The starting design was a 67-residue minibinder that laid two helices, joined by a loop, against the strands and an adjoining loop of its target, an IrrE N-terminal-like domain-containing protein from Bacillales. All structures and binding effects described here were computed, not measured.

Target sequence: MNTYYYSHLEEYVRIFYEKLNILQPIDLNMLQISRELHIKVFYWPNPSQSLFFSQTGYIFLNNQLSTQRHWQDFCHELCHVLFHNGDQMNLPPLFREYQEYKANNFSLHTAIPTFMLQQIKLPNDFHKAVLLIQDIFNVEGDFAKKRLEGYFMKYFDIPNTLYKSYK

Starting design: NEMTEEEREEVEFDKTMEQALDVMSRISEKAGRLTSEALIAGFKELAQMSLKQLEAIYEELKAIDAQ

Predicted structure:
């Protein structure tokens, strides 16, 4: 029996989705999420980005990318809309890098939520698990791989059998 | 039931806006001036217009693109 401890982000994402009645992978829908949050989404031929302007959040998605990448980019830009409350911030370069790191981590967890991931019986073979997650959550392979690596690293932090064997 | 008039106008505005952004991007690219900053500046200006004003601008943009 494994005990999995939710991080603050994992708790936030669970509560966030539960409030929107998004409970299963099939419910993960960019258009529904943006409508519920009053965020407007536009496609354009430039890199994906976000804007908070006149009390409304906007997400622009690069129209030259796959649907998998649109979903990943939406989750990334959503972090900026939700947690960068306002007008343009004139941030130092290292702080901007940190904010992008947080947005990338946010996207991994919002695109592949822990509480949904825990309900899936994953194959023992890591490569097959990545392919399954990629299919279920409609994401790119490297994205799914990075998410699962972090998930399994944390999953085995306090394995019950390991605790018993060295005592 | 059915969408309100305000909701219908909002949907039409957003649809027209996306079309206008596409044309603006094409015009700027042909002129060698496309940047995300310029396109965002244009977006902010258009986002403050009424639907009728936006539609008029979109028709002008299409005419420019056709030349």
């Amino acid at each position: 029996m494994n005990t999995y401890y939710y991080s603050h982000l994992e708790e936030y994402v669970r509560i966030f989705y539960e409030k929107l009645n998004i409970l299963q992978p099939i419910d993960l829908n960019m258009l529904q999420i943006s409508r519920e949050l009053h965020i407007k989404v536009f496609y354009w031929p430039n890199p994906s980005q976000s804007l908070f302007f006149s009390q409304t959040g906007y997400i622009f998605l690069n129209n030259q990318l796959s649907t998998q990448r649109h979903w990943q980019d939406f989750c990334h830009e959503l972090c900026h809309v939700l947690f960068h409350n306002g007008d343009q911030m004139n941030l130092p370069p290292l702080f901007r890098e940190y904010q992008e790191y947080k947005a990338n981590n946010f996207s991994l967890h919002t695109a592949i939520p822990t509480f949904m991931l825990q309900q899936i019986k994953l194959p023992n073979d890591f490569h097959k698990a990545v392919l399954l997650i990629q299919d279920i959550f409609n994401v790119e392979g490297d994205f799914a791989k990075k998410r699962l690596e972090g998930y399994f690293m944390k999953y085995f932090d306090i394995p019950n059998t390991l605790y018993k064997s060295y005592k | 039931n059915e969408m309100t008039e305000e909701e219908r106008e909002e949907v039409e505005f957003d649809k027209t806006m996306e079309q206008a952004l596409d044309v603006m991007s094409r015009i700027s690219e042909k002129a060698g001036r496309l940047t995300s900053e310029a396109l965002i500046a244009g977006f902010k200006e258009l986002a403050q217009m009424s639907l009728k004003q936006l539609e008029a601008i979109y028709e002008e943009l299409k005419a420019i693109d056709a030349q």

On the binder's first helix, Glu10 and Asp14 formed salt bridges with target Lys40, Met17 lay against target Phe42, Glu18 hydrogen-bonded to the backbone of target Tyr43, and Ser25 met target Pro45. On the second helix, Leu39, Ile40, Phe43, Lys44 and Gln48 covered a largely aromatic target surface that included Phe42, Trp44, Leu51, Phe53, Tyr58 and Phe60.

## Round 1: Leu39Ile

Leu39Ile changed a second-helix residue that rested against target Trp44. Predicted binding after the substitution was stronger, and it was carried forward. Ile39 touched the same tryptophan, so the contacts did not explain the gain.

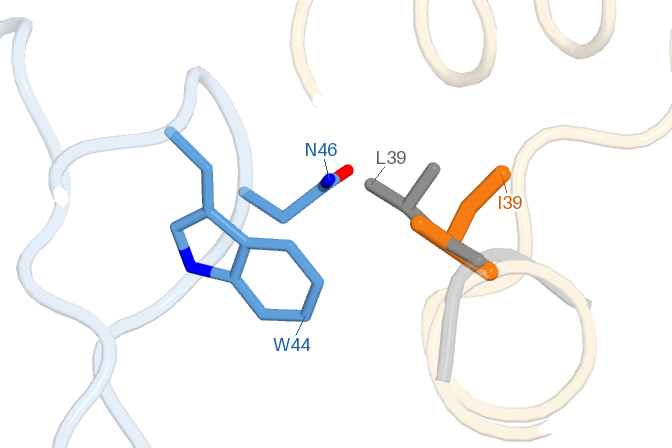
Leu39Ile near target Trp44 and Asn46, with the old side chain in gray, the new one in orange and target residues in blue. Here and below, any dashes link polar atoms that lie close in one sampled model; only those that persist from model to model count as bonds in the text.

## Round 2: Leu21Ile

Leu21Ile made the same exchange on the first helix, where leucine touched target Phe42 and Phe60. Versus the best design so far, the variant was predicted to be a much weaker binder and was dropped. It could not be placed reliably on the target. Isoleucine branches closer to the backbone than leucine, a shape that may have fitted poorly against these rings.

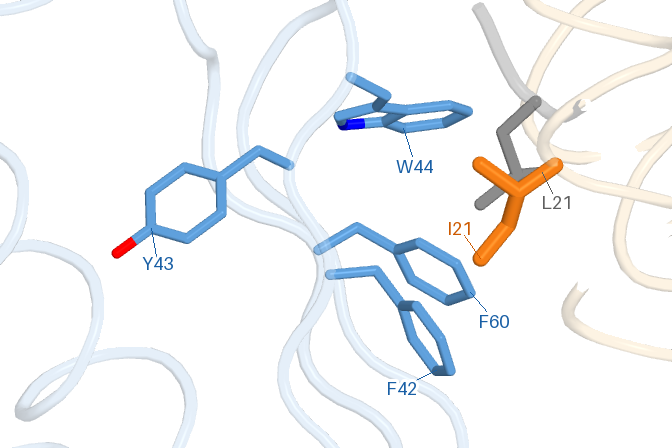
Leu21Ile with target Phe42, Tyr43, Trp44 and Phe60.

## Round 3: Thr35Ser

Thr35Ser removed a methyl group from a binder loop residue that had no lasting contact with the target. The computed consequence for complex formation was a large loss, so threonine stayed. No dependable bound structure emerged, and the contacts offered no explanation. Threonine may have helped shape the turn into the second helix.

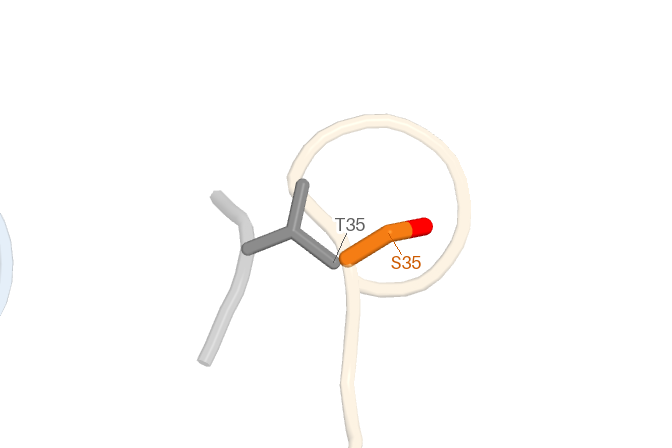
Thr35Ser, overlaid on the earlier design's pose, with no target residue near enough to draw.

## Round 4: Phe43Trp

Phe43Trp enlarged a second-helix ring that sat among target Phe42, Leu51, Tyr58 and Phe60. Once it was made, the binder was expected to grip the target far more loosely than the best design so far, and it was set aside. The variant's position on the target was uncertain. The bulkier indole probably did not fit the space that held phenylalanine.

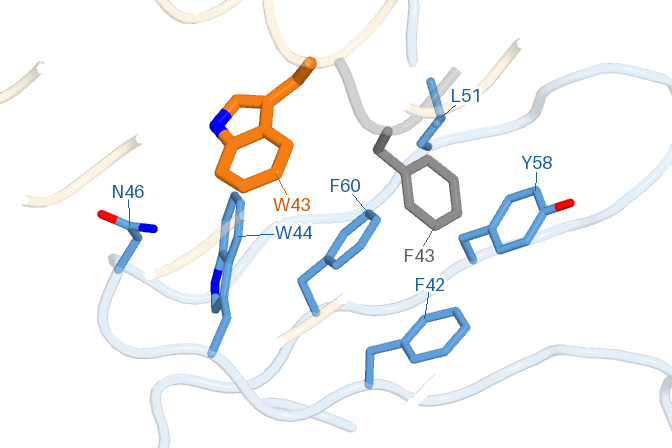
Phe43Trp, overlaid on the earlier design's pose, among target Phe42, Trp44, Leu51, Tyr58 and Phe60.

## Round 5: Asp14Gly

Asp14Gly removed a first-helix side chain that lay against target Lys40 and Phe42 and formed a salt bridge with the lysine. Modelled binding afterwards was much weaker, and aspartate was retained. The variant had no well-defined binding mode. Glycine cannot pair with a charge and tends to destabilize helices, and either effect could have contributed.

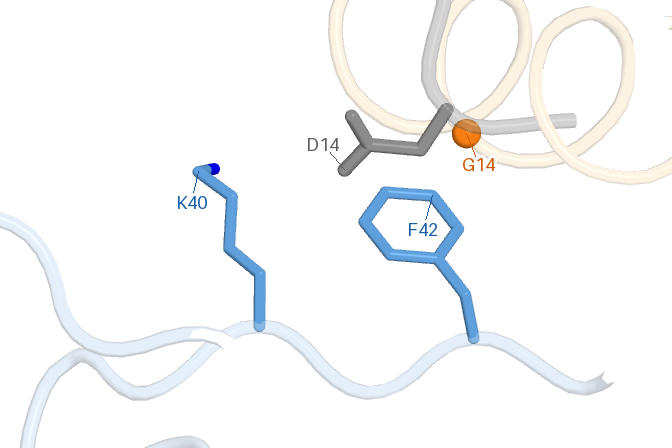
Asp14Gly beside target Lys40 and Phe42.

## Round 6: Asp14Glu

Asp14Glu lengthened the same side chain by one carbon, preserving the negative charge next to target Lys40 and Phe42. Compared with the best design so far, this variant was predicted to be the weaker binder and was not kept. Glu14 still formed the salt bridge and touched target Phe42, but no longer packed against the lysine. Charge alone seemed insufficient, with the shorter aspartate perhaps better matched to the spacing.

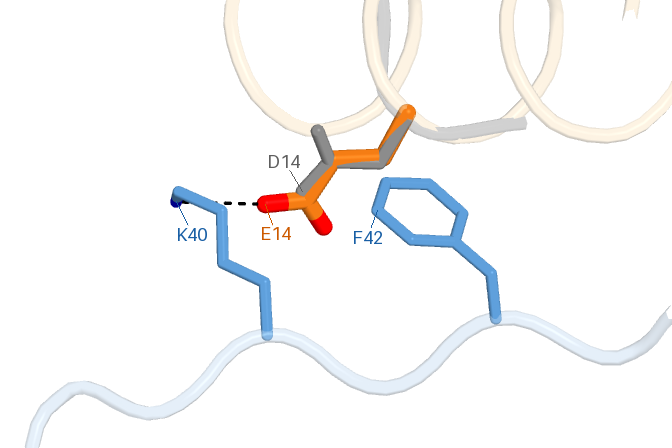
Asp14Glu beside target Lys40 and Phe42.

## Round 7: Lys44Tyr

Lys44Tyr replaced a second-helix lysine that leaned on target Leu51 and Phe53. For complex formation, the predicted result was a large loss, and lysine remained. No trustworthy placement was found for the variant. Lysine's flexible hydrocarbon stem can lie along nonpolar residues while its charge stays in water, which a rigid tyrosine ring may have been unable to imitate.

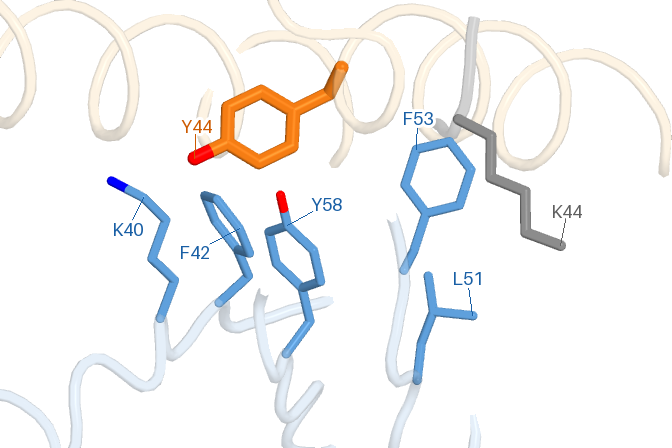
Lys44Tyr, overlaid on the earlier design's pose, with target Lys40, Phe42, Leu51, Phe53 and Tyr58.

## Round 8: Leu21Glu

Leu21Glu put an acidic side chain where the binder's leucine met target Phe42 and Phe60. With this substitution, the modelled grip was far looser than that of the best design so far, and the variant was discarded. Its bound arrangement was unresolved. The likely cost was pressing a charge against nonpolar rings while giving up leucine's packing.

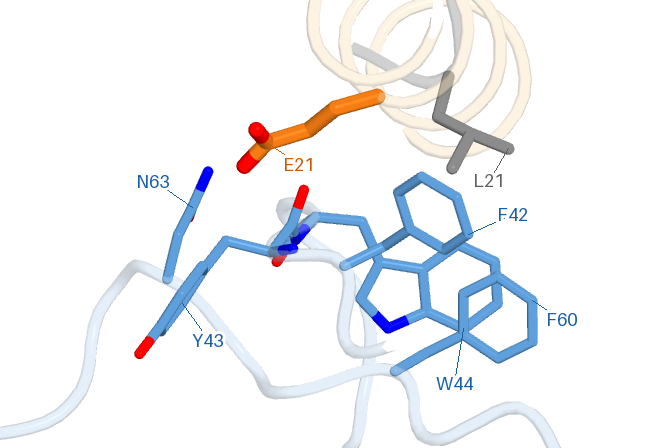
Leu21Glu, overlaid on the earlier design's pose, with target Phe42, Tyr43, Trp44, Phe60 and Asn63.

## Round 9: Ser36Gln

Ser36Gln extended a residue early in the second helix that touched target Trp44 and hydrogen-bonded to target Gln49. Predicted binding after the change was about the same, so serine stayed. Gln36 kept both interactions, packed against target Gln49 and added a hydrogen bond to the backbone of target Pro47. The cost of ordering and desolvating a longer polar side chain may have offset the added contacts.

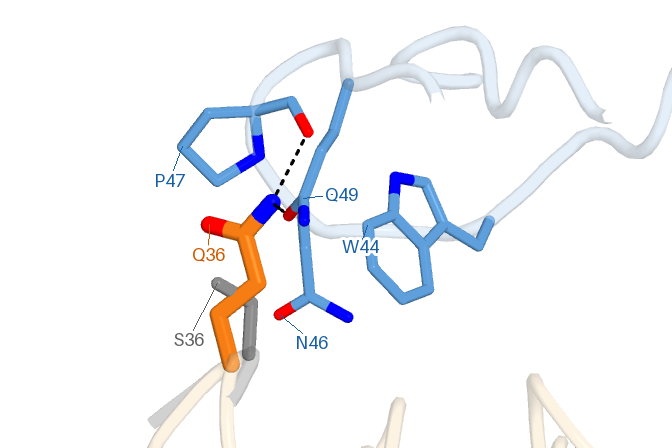
Ser36Gln with target Trp44, Asn46, Pro47 and Gln49.

## Round 10: Glu18Gln

Glu18Gln neutralized a first-helix residue that lay against target Tyr43 and hydrogen-bonded to its backbone. Versus the best design so far, the variant was predicted to be the stronger binder, and it was carried forward alongside Leu39Ile. Gln18 kept those contacts and also reached target Phe42. An amide can donate as well as accept hydrogen bonds and is easier to bury than a carboxylate, which may have suited the target strand's backbone.

Elsewhere, binder Leu21 gained contact with target Trp44. Binder Asp14 and Ile40 lost their packing against target Phe42 and Gln49, respectively, and binder Ser25 lost a hydrogen bond to target Asn46.

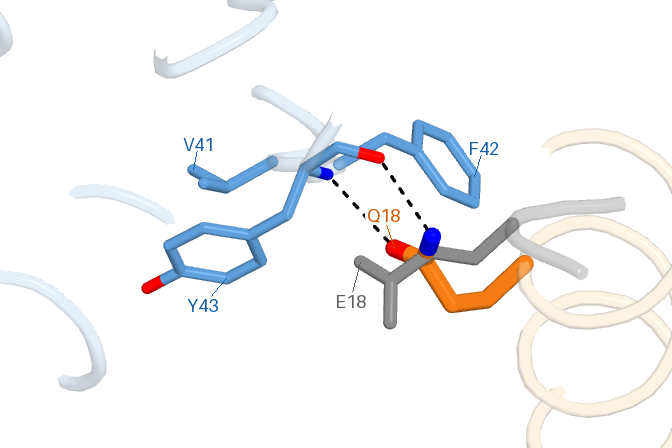
Glu18Gln alongside target Val41, Phe42 and Tyr43.

## Round 11: Arg8Lys

Arg8Lys exchanged one positive residue for another at a first-helix position with no persistent target contact. It made essentially no difference to computed complex formation and was not adopted. Lys8 did not engage the target either, consistent with a conservative change outside the interface.

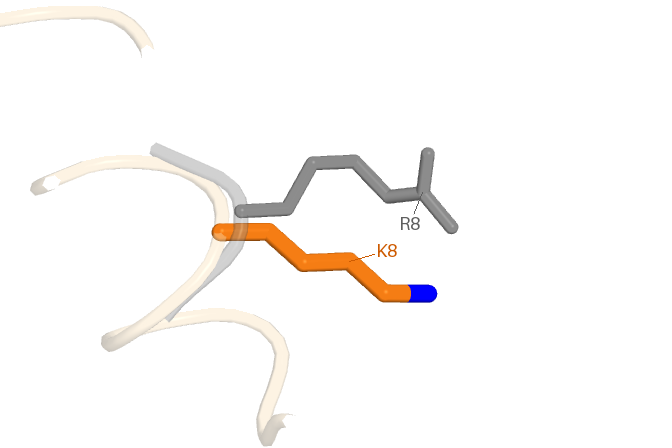
Arg8Lys, with no target residue close enough to show.

## Round 12: Phe43Val

Phe43Val put a smaller side chain in place of the binder ring that, at this stage, touched target Phe42, Tyr58 and Phe60. Once it was made, the binder was expected to hold the target far more loosely than the best design so far, so phenylalanine stayed. The complex could not be modelled with confidence. Valine probably fell short of the target's rings, and together with the tryptophan result this suggested a site sensitive to both size and shape.

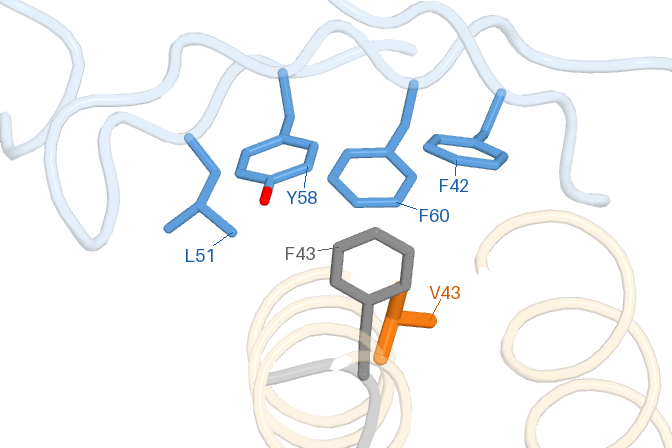
Phe43Val, overlaid on the earlier design's pose, with target Phe42, Leu51, Tyr58 and Phe60.

## Round 13: Ser28Leu

Ser28Leu replaced a first-helix serine that made no sustained contact with the target. Computed binding after the substitution was stronger, and it joined the two already kept. Leu28 had no regular target partner either. Elsewhere, binder Asp14 regained contact with target Phe42 and binder Ser36 gained a hydrogen bond to target Asn46, while binder Leu21 lost target Trp44 and binder Ile40 lost target Phe60.

These shifts did not clearly explain the gain. Leucine favors helices more than serine does and may have steadied the binder's own fold.

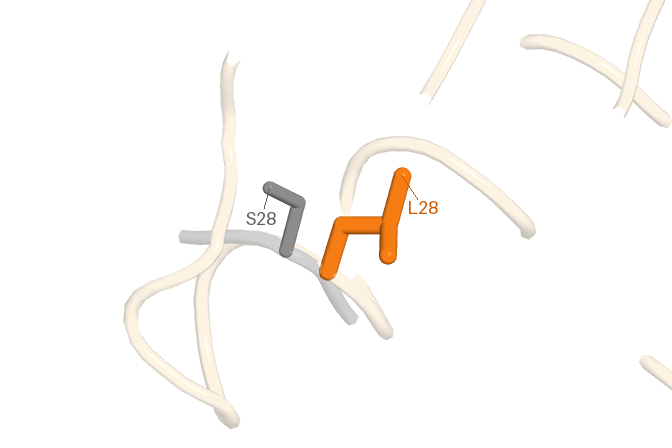
Ser28Leu, with no target residue within drawing range.

## Round 14: Ile39Leu

Ile39Leu restored the starting residue where the binder's isoleucine rested on target Trp44. Against the best design so far, the variant was predicted to be about an equally good binder, and isoleucine was retained. Leu39 still touched the tryptophan, while binder Ile40 regained target Phe60 and binder Leu21 lost target Phe42. Isoleucine's advantage in round 1 may therefore have depended on the surrounding sequence.

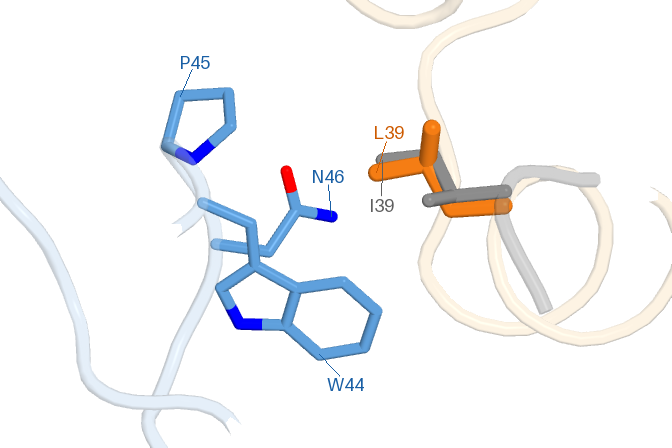
Ile39Leu near target Trp44, Pro45 and Asn46.

## Round 15: Ile39Gly

Ile39Gly removed that binder side chain from beside target Trp44 altogether. The predicted effect on complex formation was a large loss, and the variant was dropped. It had no reliable docking position. Since both leucine and isoleucine had served here, the likely causes were lost nonpolar cover for the tryptophan and a more flexible helix.

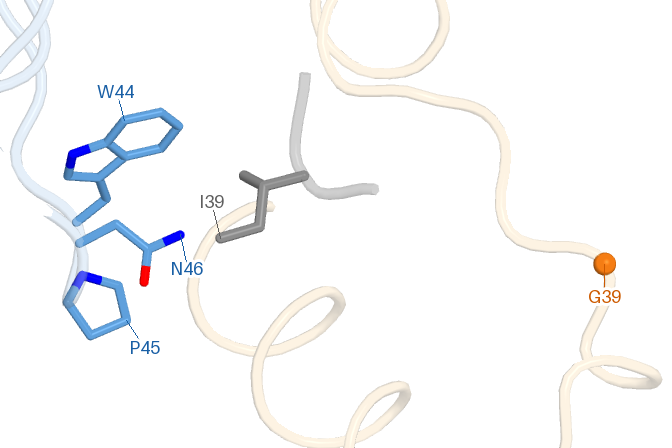
Ile39Gly, overlaid on the earlier design's pose, near target Trp44, Pro45 and Asn46.

## Round 16: Leu21Phe

Leu21Phe introduced an aromatic ring where the binder's leucine touched target Phe42 and Phe60. With it in place, the binder was predicted to grip far more loosely than the best design so far, and leucine stayed. Phe21 kept both partners and added target Trp44, so the contacts alone did not account for the loss. The larger ring may have crowded the interface or disturbed the packing between the binder's helices.

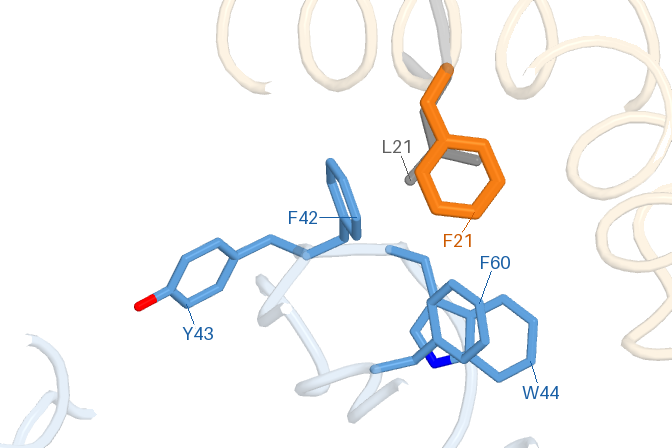
Leu21Phe with target Phe42, Tyr43, Trp44 and Phe60.

## The final design

The best design overall came from round 13 and carried Glu18Gln, Ser28Leu and Leu39Ile. It was predicted to bind far more strongly than the starting design, with a confidently modelled interface.

Final design: NEMTEEEREEVEFDKTMQQALDVMSRILEKAGRLTSEAIIAGFKELAQMSLKQLEAIYEELKAIDAQ

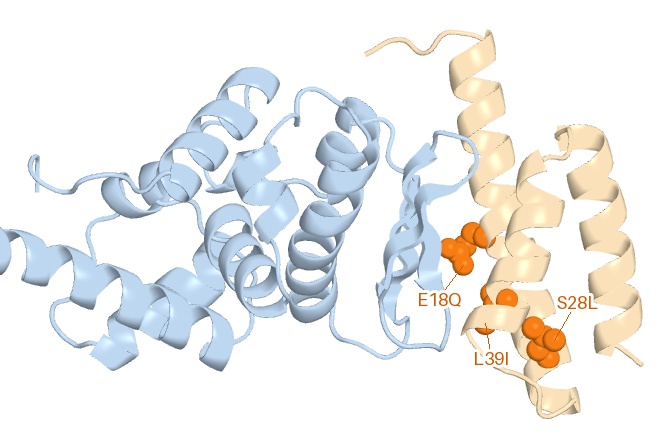
The whole final complex, with the target in pale blue, the binder in pale orange and the side chains changed by Glu18Gln, Ser28Leu and Leu39Ile as orange spheres.

## What the target wants from a binder

The predictions favored closely fitted nonpolar side chains against target Phe42, Trp44, Leu51, Tyr58 and Phe60. On the binder, that meant leucine at position 21, phenylalanine at 43, and isoleucine or leucine at 39. Binder Met17 and Ile40 also covered this surface but were never varied.

Around that core, the predictions favored a short acid at binder position 14 to pair with target Lys40, a neutral amide at 18 for the backbone of target Tyr43, and lysine over tyrosine at 44, beside target Leu51 and Phe53. Binder Leu28 and Thr35 were preferred despite lacking steady target contacts, whereas position 8 accepted arginine or lysine and position 36 serine or glutamine.

The changes to avoid, by these predictions, were glycine at binder position 14 or 39, a longer acid at 14, serine at 35, and a charge at 21. Hydrophobicity alone was not enough in the core, where isoleucine or phenylalanine at 21 and tryptophan or valine at 43 all sharply weakened predicted binding.